# A nanobody against a helix and loop of a Runella thioesterase

The nanobody covered a compact patch on a thioesterase from Runella, made mainly of a helix and the loop that follows it. The helix offered a mix of hydrophobic, polar and charged side chains, while the loop presented an arginine, an isoleucine, a glycine and a phenylalanine. All structures here were computed, and every verdict on binding came from a prediction about the interface rather than a measurement.

Target sequence: MEIVKDLIKDYPSYVEIPVQWGDMDAMQHVNNTVYLRYMESSRIRFFSDILRIGFAPDGVGAILAEIRCKYKFPLTYPDTVIVTSRIIPESWDEFSVQIQHLVVSKTYERVAAEGVARIVFYDYLNKQKAAIPDAIKTRLLMP

Starting nanobody, numbered sequentially rather than by an antibody scheme: QVQLVESGGGLVQPGRSLRLSCAASGYPFDIYSHAWYRQAPGKQRELVASIYSDGGTEYADSVKGRFTISRDNGKNTVYLQMNSLKPEDTAVYYCNVAFLKYWGQGTQVTVSS

Here is the predicted structure of the unmutated complex.
Amino acid sequence: MEIVKDLIKDYPSYVEIPVQWGDMDAMQHVNNTVYLRYMESSRIRFFSDILRIGFAPDGVGAILAEIRCKYKFPLTYPDTVIVTSRIIPESWDEFSVQIQHLVVSKTYERVAAEGVARIVFYDYLNKQKAAIPDAIKTRLLMP
Amino acid sequence: QVQLVESGGGLVQPGRSLRLSCAASGYPFDIYSHAWYRQAPGKQRELVASIYSDGGTEYADSVKGRFTISRDNGKNTVYLQMNSLKPEDTAVYYCNVAFLKYWGQGTQVTVSS
Repeated sequence: MEIVKDLIKDYPSYVEIPVQWGDMDAMQHVNNTVYLRYMESSRIRFFSDILRIGFAPDGVGAILAEIRCKYKFPLTYPDTVIVTSRIIPESWDEFSVQIQHLVVSKTYERVAAEGVARIVFYDYLNKQKAAIPDAIKTRLLMP
Repeated sequence: QVQLVESGGGLVQPGRSLRLSCAASGYPFDIYSHAWYRQAPGKQRELVASIYSDGGTEYADSVKGRFTISRDNGKNTVYLQMNSLKPEDTAVYYCNVAFLKYWGQGTQVTVSS
């Protein structure tokens, strides 16, 4: 059984991202800020494929309100990371959800980082928080 | 720099077809969803079709069965095949990418006798 598949089995969405030489900094590891870019890419796919959002009526979007990252294993070039996304169960309220991320090294078959993002829905036309649309809530409840 | 360039519009007779193209650059095209919008004179811009990173599609009721959105990740291009065109399809058509506040210049489609 492949260890990476077991690590990510409970996540409905992921991306594979080649680590670039230029992702490393002078300490010869992937810079800590680059992990957040990896997580952003995973959220983009999650929004597309799981939530089907990004084209709601003009003025409603999703804003990253907070991101936390726990660094567990330094990444280096060459490698490929698998970066996952899922809703943390029971984390949503009227306006927000929390998304859990793993950053998994394919080369070392290890979790390199864990992240939690808080996403707030916002109505740009009325300049206020937006309730999570019912269509999205239905998708949030489907495993 | 994010760029979206629409092409393929024109003047056509009712019942005919057009294919619109949207060439994209400056962002990771493959993981983003894309859409076509249209705006007729005096009306609000409306969503016509969307295509998600997994290839799933959604359509406005007014175009279902007549329009087909597709993508070619190798060419960073989104297409809108418009069949059985009607005068009410007359509009400027815009390509858009989810969450990135970038619009193309638009391409005019005019359907008239």

At the start, the binder's CDR1 reached from target Ser41 and Ile44 across to Phe55. CDR2 met target Arg45, Ser48, Asp49 and Arg52, and CDR3 lay against target Phe47 and the loop. Each variant was made from the incumbent, the best design up to that point.

## CDR2 and the charged patch

The first variant paired D54Q with G56R and was far less likely to bind, by the model. Binder Asp54 had formed a salt bridge with target Arg52 and a backbone hydrogen bond with target Asp49, despite their like charges. Binder Gly56 had only grazed Arg52. Removing the acid and adding a positive charge near that arginine may both have hurt, but the variant could not be placed reliably on the target.

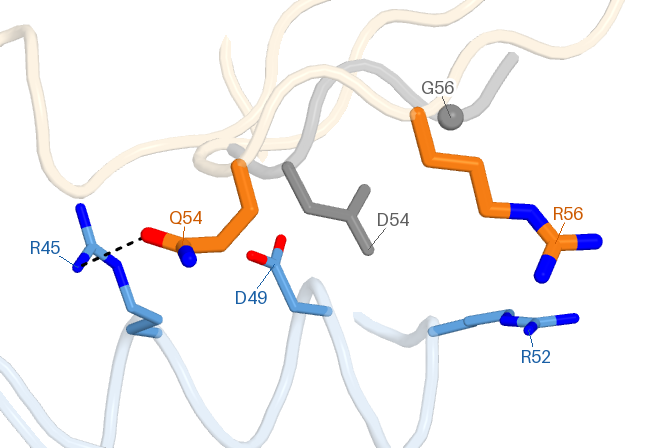
D54Q and G56R are shown with old side chains in gray, new ones in orange, and target Arg45, Asp49 and Arg52 in blue. Dashes in these pictures mark polar contacts in a single prediction; some don't hold up in repeat predictions, and the text doesn't count them.

## Around target Phe55

With S33Y and A98N, the predicted chance of binding fell far below that of the starting design. Binder Ser33 had hydrogen-bonded to target Ser48 and touched Phe55, while binder Ala98 rested on target Gly54 and Phe55. Enlarging both small residues may have crowded the loop, although no dependable structure emerged to show it.

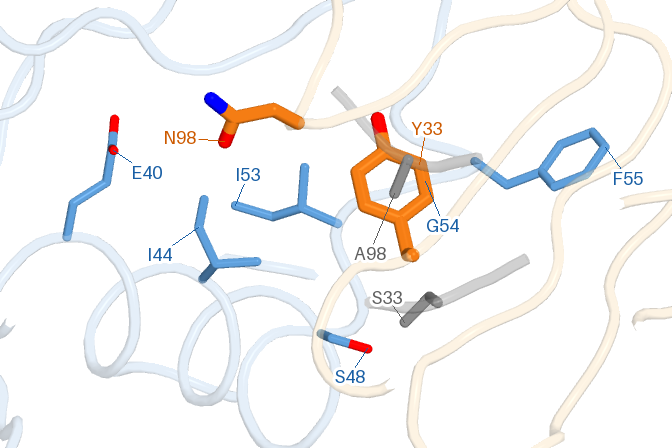
S33Y and A98N appear among target residues including Ser48, Gly54 and Phe55.

Combining I31V with S33Q made the nanobody more likely to bind, by the model, and this variant became the incumbent. Binder Val31 kept isoleucine's contact with target Ile44 and traded Ser41 for Arg45. Binder Gln33 stayed on target Phe55 but gave up the hydrogen bond to Ser48.

Elsewhere, binder Asp30 gained a backbone hydrogen bond with target Arg45, binder Tyr37 and Asn96 came against target Phe55, and binder Phe99 lost touch with target Ile53. Fuller burial of the Phe55 ring may have outweighed the losses, though neither replacement could be credited alone.

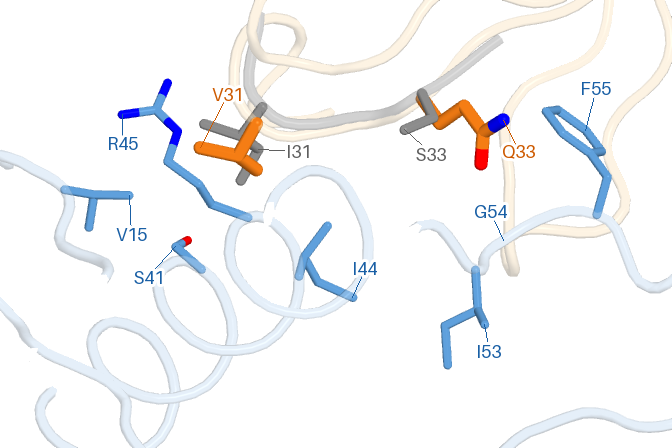
I31V and S33Q are drawn with target residues including Ser41, Ile44, Arg45 and Phe55.

A98K left the nanobody far less likely to bind than the new incumbent, according to the model. The methyl group of binder Ala98 had fitted against target Gly54 and Phe55, and with lysine there was no convincing complex. Because glycine has no side chain, a partner can come very close to its backbone, which probably left little room for a long, charged residue.

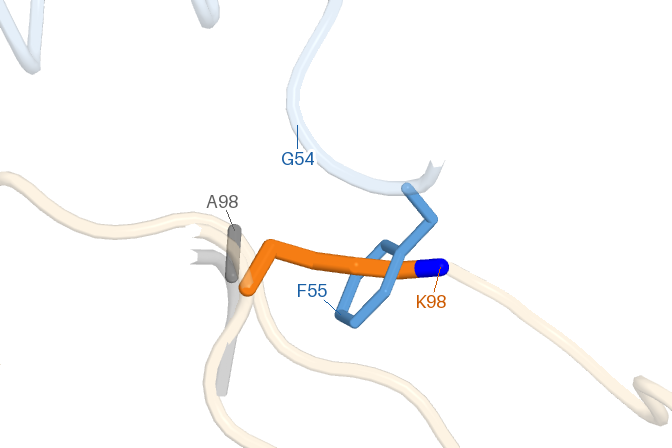
A98K is laid onto the earlier design's pose beside target Gly54 and Phe55.

N96R raised the modelled likelihood of binding and was carried forward with I31V and S33Q. Binder Arg96 lay against target Phe55, as asparagine had, and binder Phe99 gained a hydrogen bond between its backbone and that of target Gly54. Arginine's long chain and flat, charged tip generally suit an aromatic ring, and here they may have helped CDR3 settle against the loop.

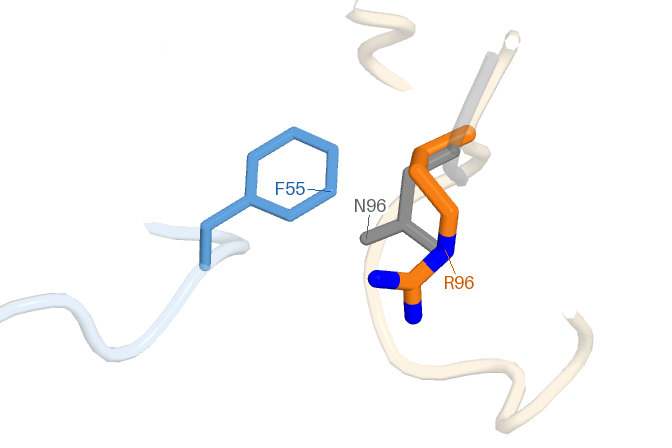
N96R is shown next to target Phe55.

## CDR3 between helix and loop

By the model, the F99L variant was less likely to bind. Binder Phe99 had spanned target Ile44, Phe47 and Gly54, whereas leucine kept only Ile44 and lost the backbone hydrogen bond. Hydrophobic character alone seemed insufficient: the ring's reach probably also held the backbone where it could pair with the target.

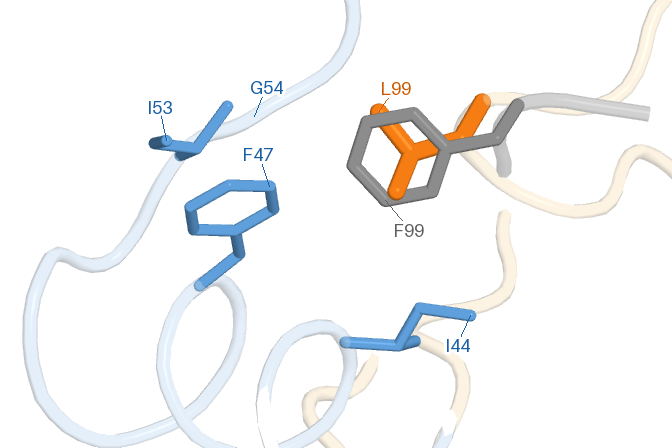
F99L appears with target Ile44, Phe47, Ile53 and Gly54.

A98I together with F99T made binding much less likely in the prediction. Binder Ala98 and Phe99 had jointly covered target Ile44, Phe47, Gly54 and Phe55, and their replacements gave no trustworthy arrangement. Isoleucine may have been too bulky for the first position and threonine too short for the second, but the effects were not separated.

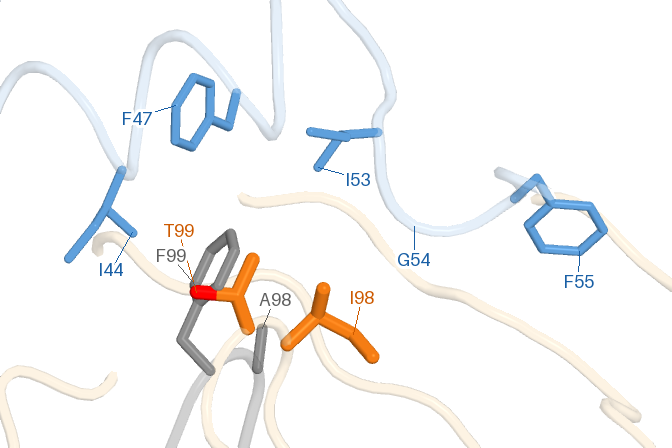
A98I and F99T are drawn against target Ile44, Phe47, Ile53, Gly54 and Phe55.

Tried on its own, A98N was far less likely to bind, by the model. Alanine's snug contact with target Gly54 and Phe55 gave way to an uncertain placement, suggesting that even a modestly larger, polar side chain fitted poorly. This replacement might therefore have been enough to sink the earlier pairing with S33Y, though that variant had a different parent.

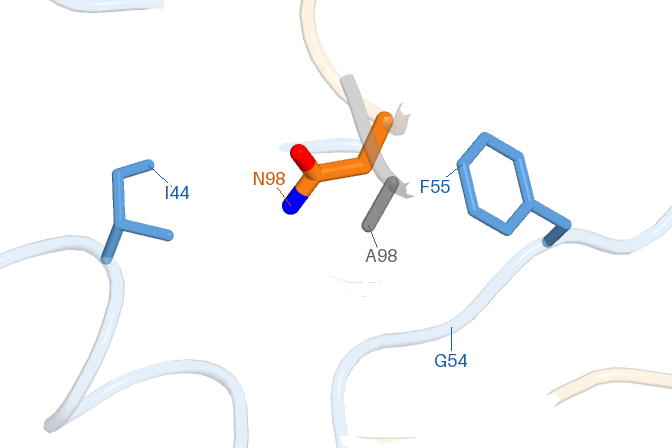
A98N is shown near target Ile44, Gly54 and Phe55.

## The helix face and its neighbors

The model rated a variant carrying V31E and R96I as far less likely to bind. Binder Val31 had sat on target Ile44 and Arg45, and binder Arg96 on target Phe55. Glutamate could in principle pair with Arg45, yet no reliable interface formed. A charge beside Ile44, the loss of arginine's reach toward Phe55, or both could have been responsible.

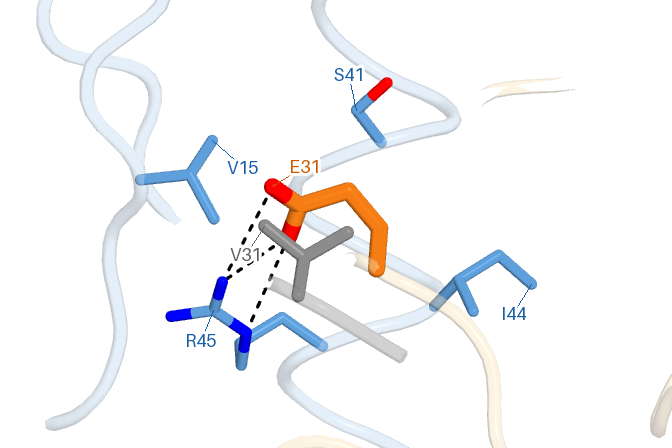
V31E appears with target Val15, Ser41, Ile44 and Arg45.

Y32S plus D54A sharply lowered the computed likelihood of binding. Serine removed the binder ring that had leaned on target Ile44, and alanine removed the acid that had paired with target Arg52. The variant's position on the target was unresolved. Any relief from repulsion between binder Asp54 and target Asp49 apparently fell short of the combined cost.

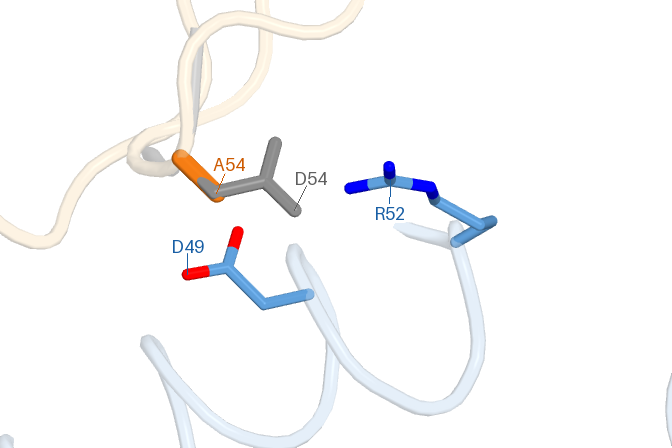
D54A is overlaid on the earlier design's pose with target Asp49 and Arg52.

After V31D and Y52R, the nanobody was far less likely to bind, by the model. Binder Val31 had contacted target Ile44 and Arg45, and binder Tyr52 had lain along target Ser48 and Arg52. No clear new contacts could be read, but an acid beside a hydrophobic residue and an arginine facing another arginine were both plausible liabilities.

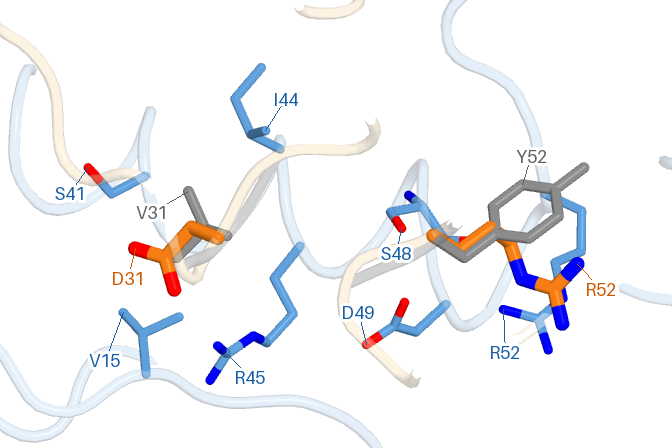
V31D and Y52R are laid onto the earlier design's pose among target residues including Ile44, Arg45, Ser48 and Arg52.

## CDR1 and CDR3 across the site

Predicted binding became much less likely with Q33F and F99I. Binder Gln33 had touched target Phe55, while binder Phe99 had bridged helix and loop and hydrogen-bonded to target Gly54. The model found no settled fit for the pair. Losing the ring at position 99 probably contributed, given the leucine result, so phenylalanine at position 33 could not be judged separately.

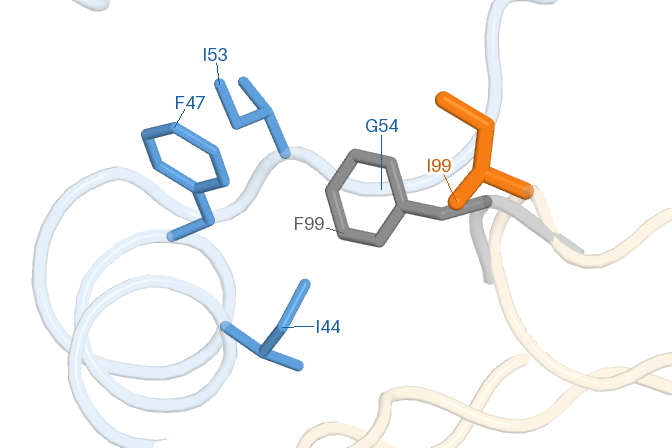
F99I is superimposed on the earlier design's pose with target Ile44, Phe47, Ile53 and Gly54.

The H34W replacement gave a variant that was less likely to bind, by the model. Both histidine and tryptophan at this binder position made only glancing contact with target Phe55, so the contacts did not explain the decline.

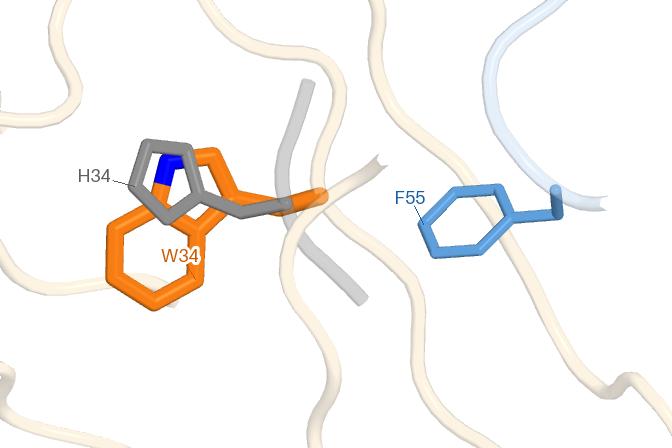
H34W is drawn with target Phe55.

When Y32Q accompanied H34W, the model judged binding far less likely than for the incumbent. Binder Tyr32 had covered target Ile44, whereas binder His34 had merely brushed target Phe55, and the variant lacked a credible docking position. Since H34W alone had cost less, losing the tyrosine probably added to the damage.

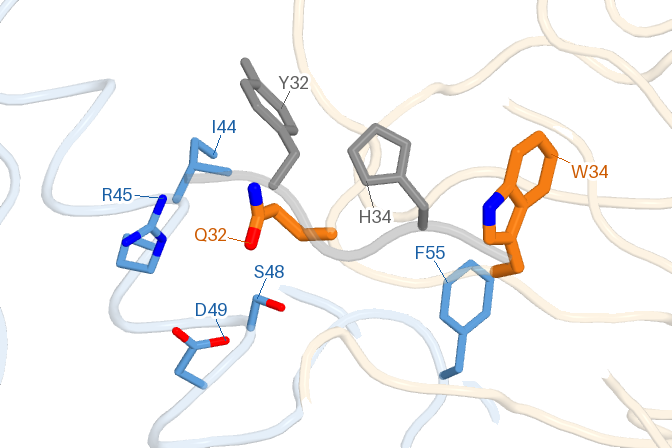
Y32Q and H34W appear with target Ile44, Arg45, Ser48, Asp49 and Phe55.

Y32D alone also left the nanobody far less likely to bind in the model. It exchanged the broad ring on target Ile44 for a short acid, and no well-defined complex resulted. Along with the serine and glutamine variants, this suggested that binder position 32 needed a sizeable nonpolar surface.

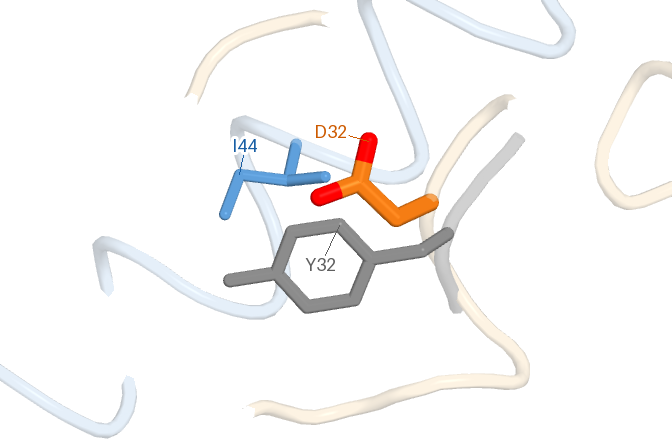
Y32D is shown beside target Ile44.

## The whole interface

The best design overall carried I31V, S33Q and N96R. By the model, it was far more likely to bind than the starting nanobody, and its interface was predicted with confidence.

Final sequence: QVQLVESGGGLVQPGRSLRLSCAASGYPFDVYQHAWYRQAPGKQRELVASIYSDGGTEYADSVKGRFTISRDNGKNTVYLQMNSLKPEDTAVYYCRVAFLKYWGQGTQVTVSS

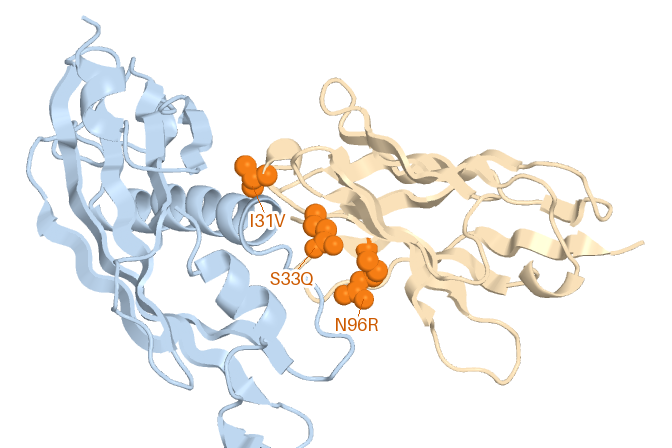
The final complex is shown with the target in pale blue, the binder in pale orange, and side chains that differ from the start as orange spheres.

On the target's loop, the predictions favored surrounding Phe55 with binder Gln33, Ala35, framework Tyr37, Arg96 and Ala98. Arginine did better than asparagine at position 96, and position 98 did best as a small alanine. Beside it, they favored phenylalanine at position 99, reaching target Ile44 and Phe47 while its backbone paired with Gly54.

On the helix, the preferred cover for target Ile44 was a compact hydrophobic residue at binder position 31 and an aromatic ring at 32. In CDR2, the best design retained Tyr52 against target Ser48 and Arg52, Ser53 hydrogen-bonded to target Arg45, Ser48 and Asp49, and Asp54 paired with target Arg52. That evidence was less direct, because Ser53 was never varied and the other two changed only in combinations.

The predictions argued most clearly against larger or polar residues at binder position 98, losing the rings at 32 or 99, and tryptophan at 34. More tentatively, they disfavored acids at position 31 and new positive charges near target Arg52.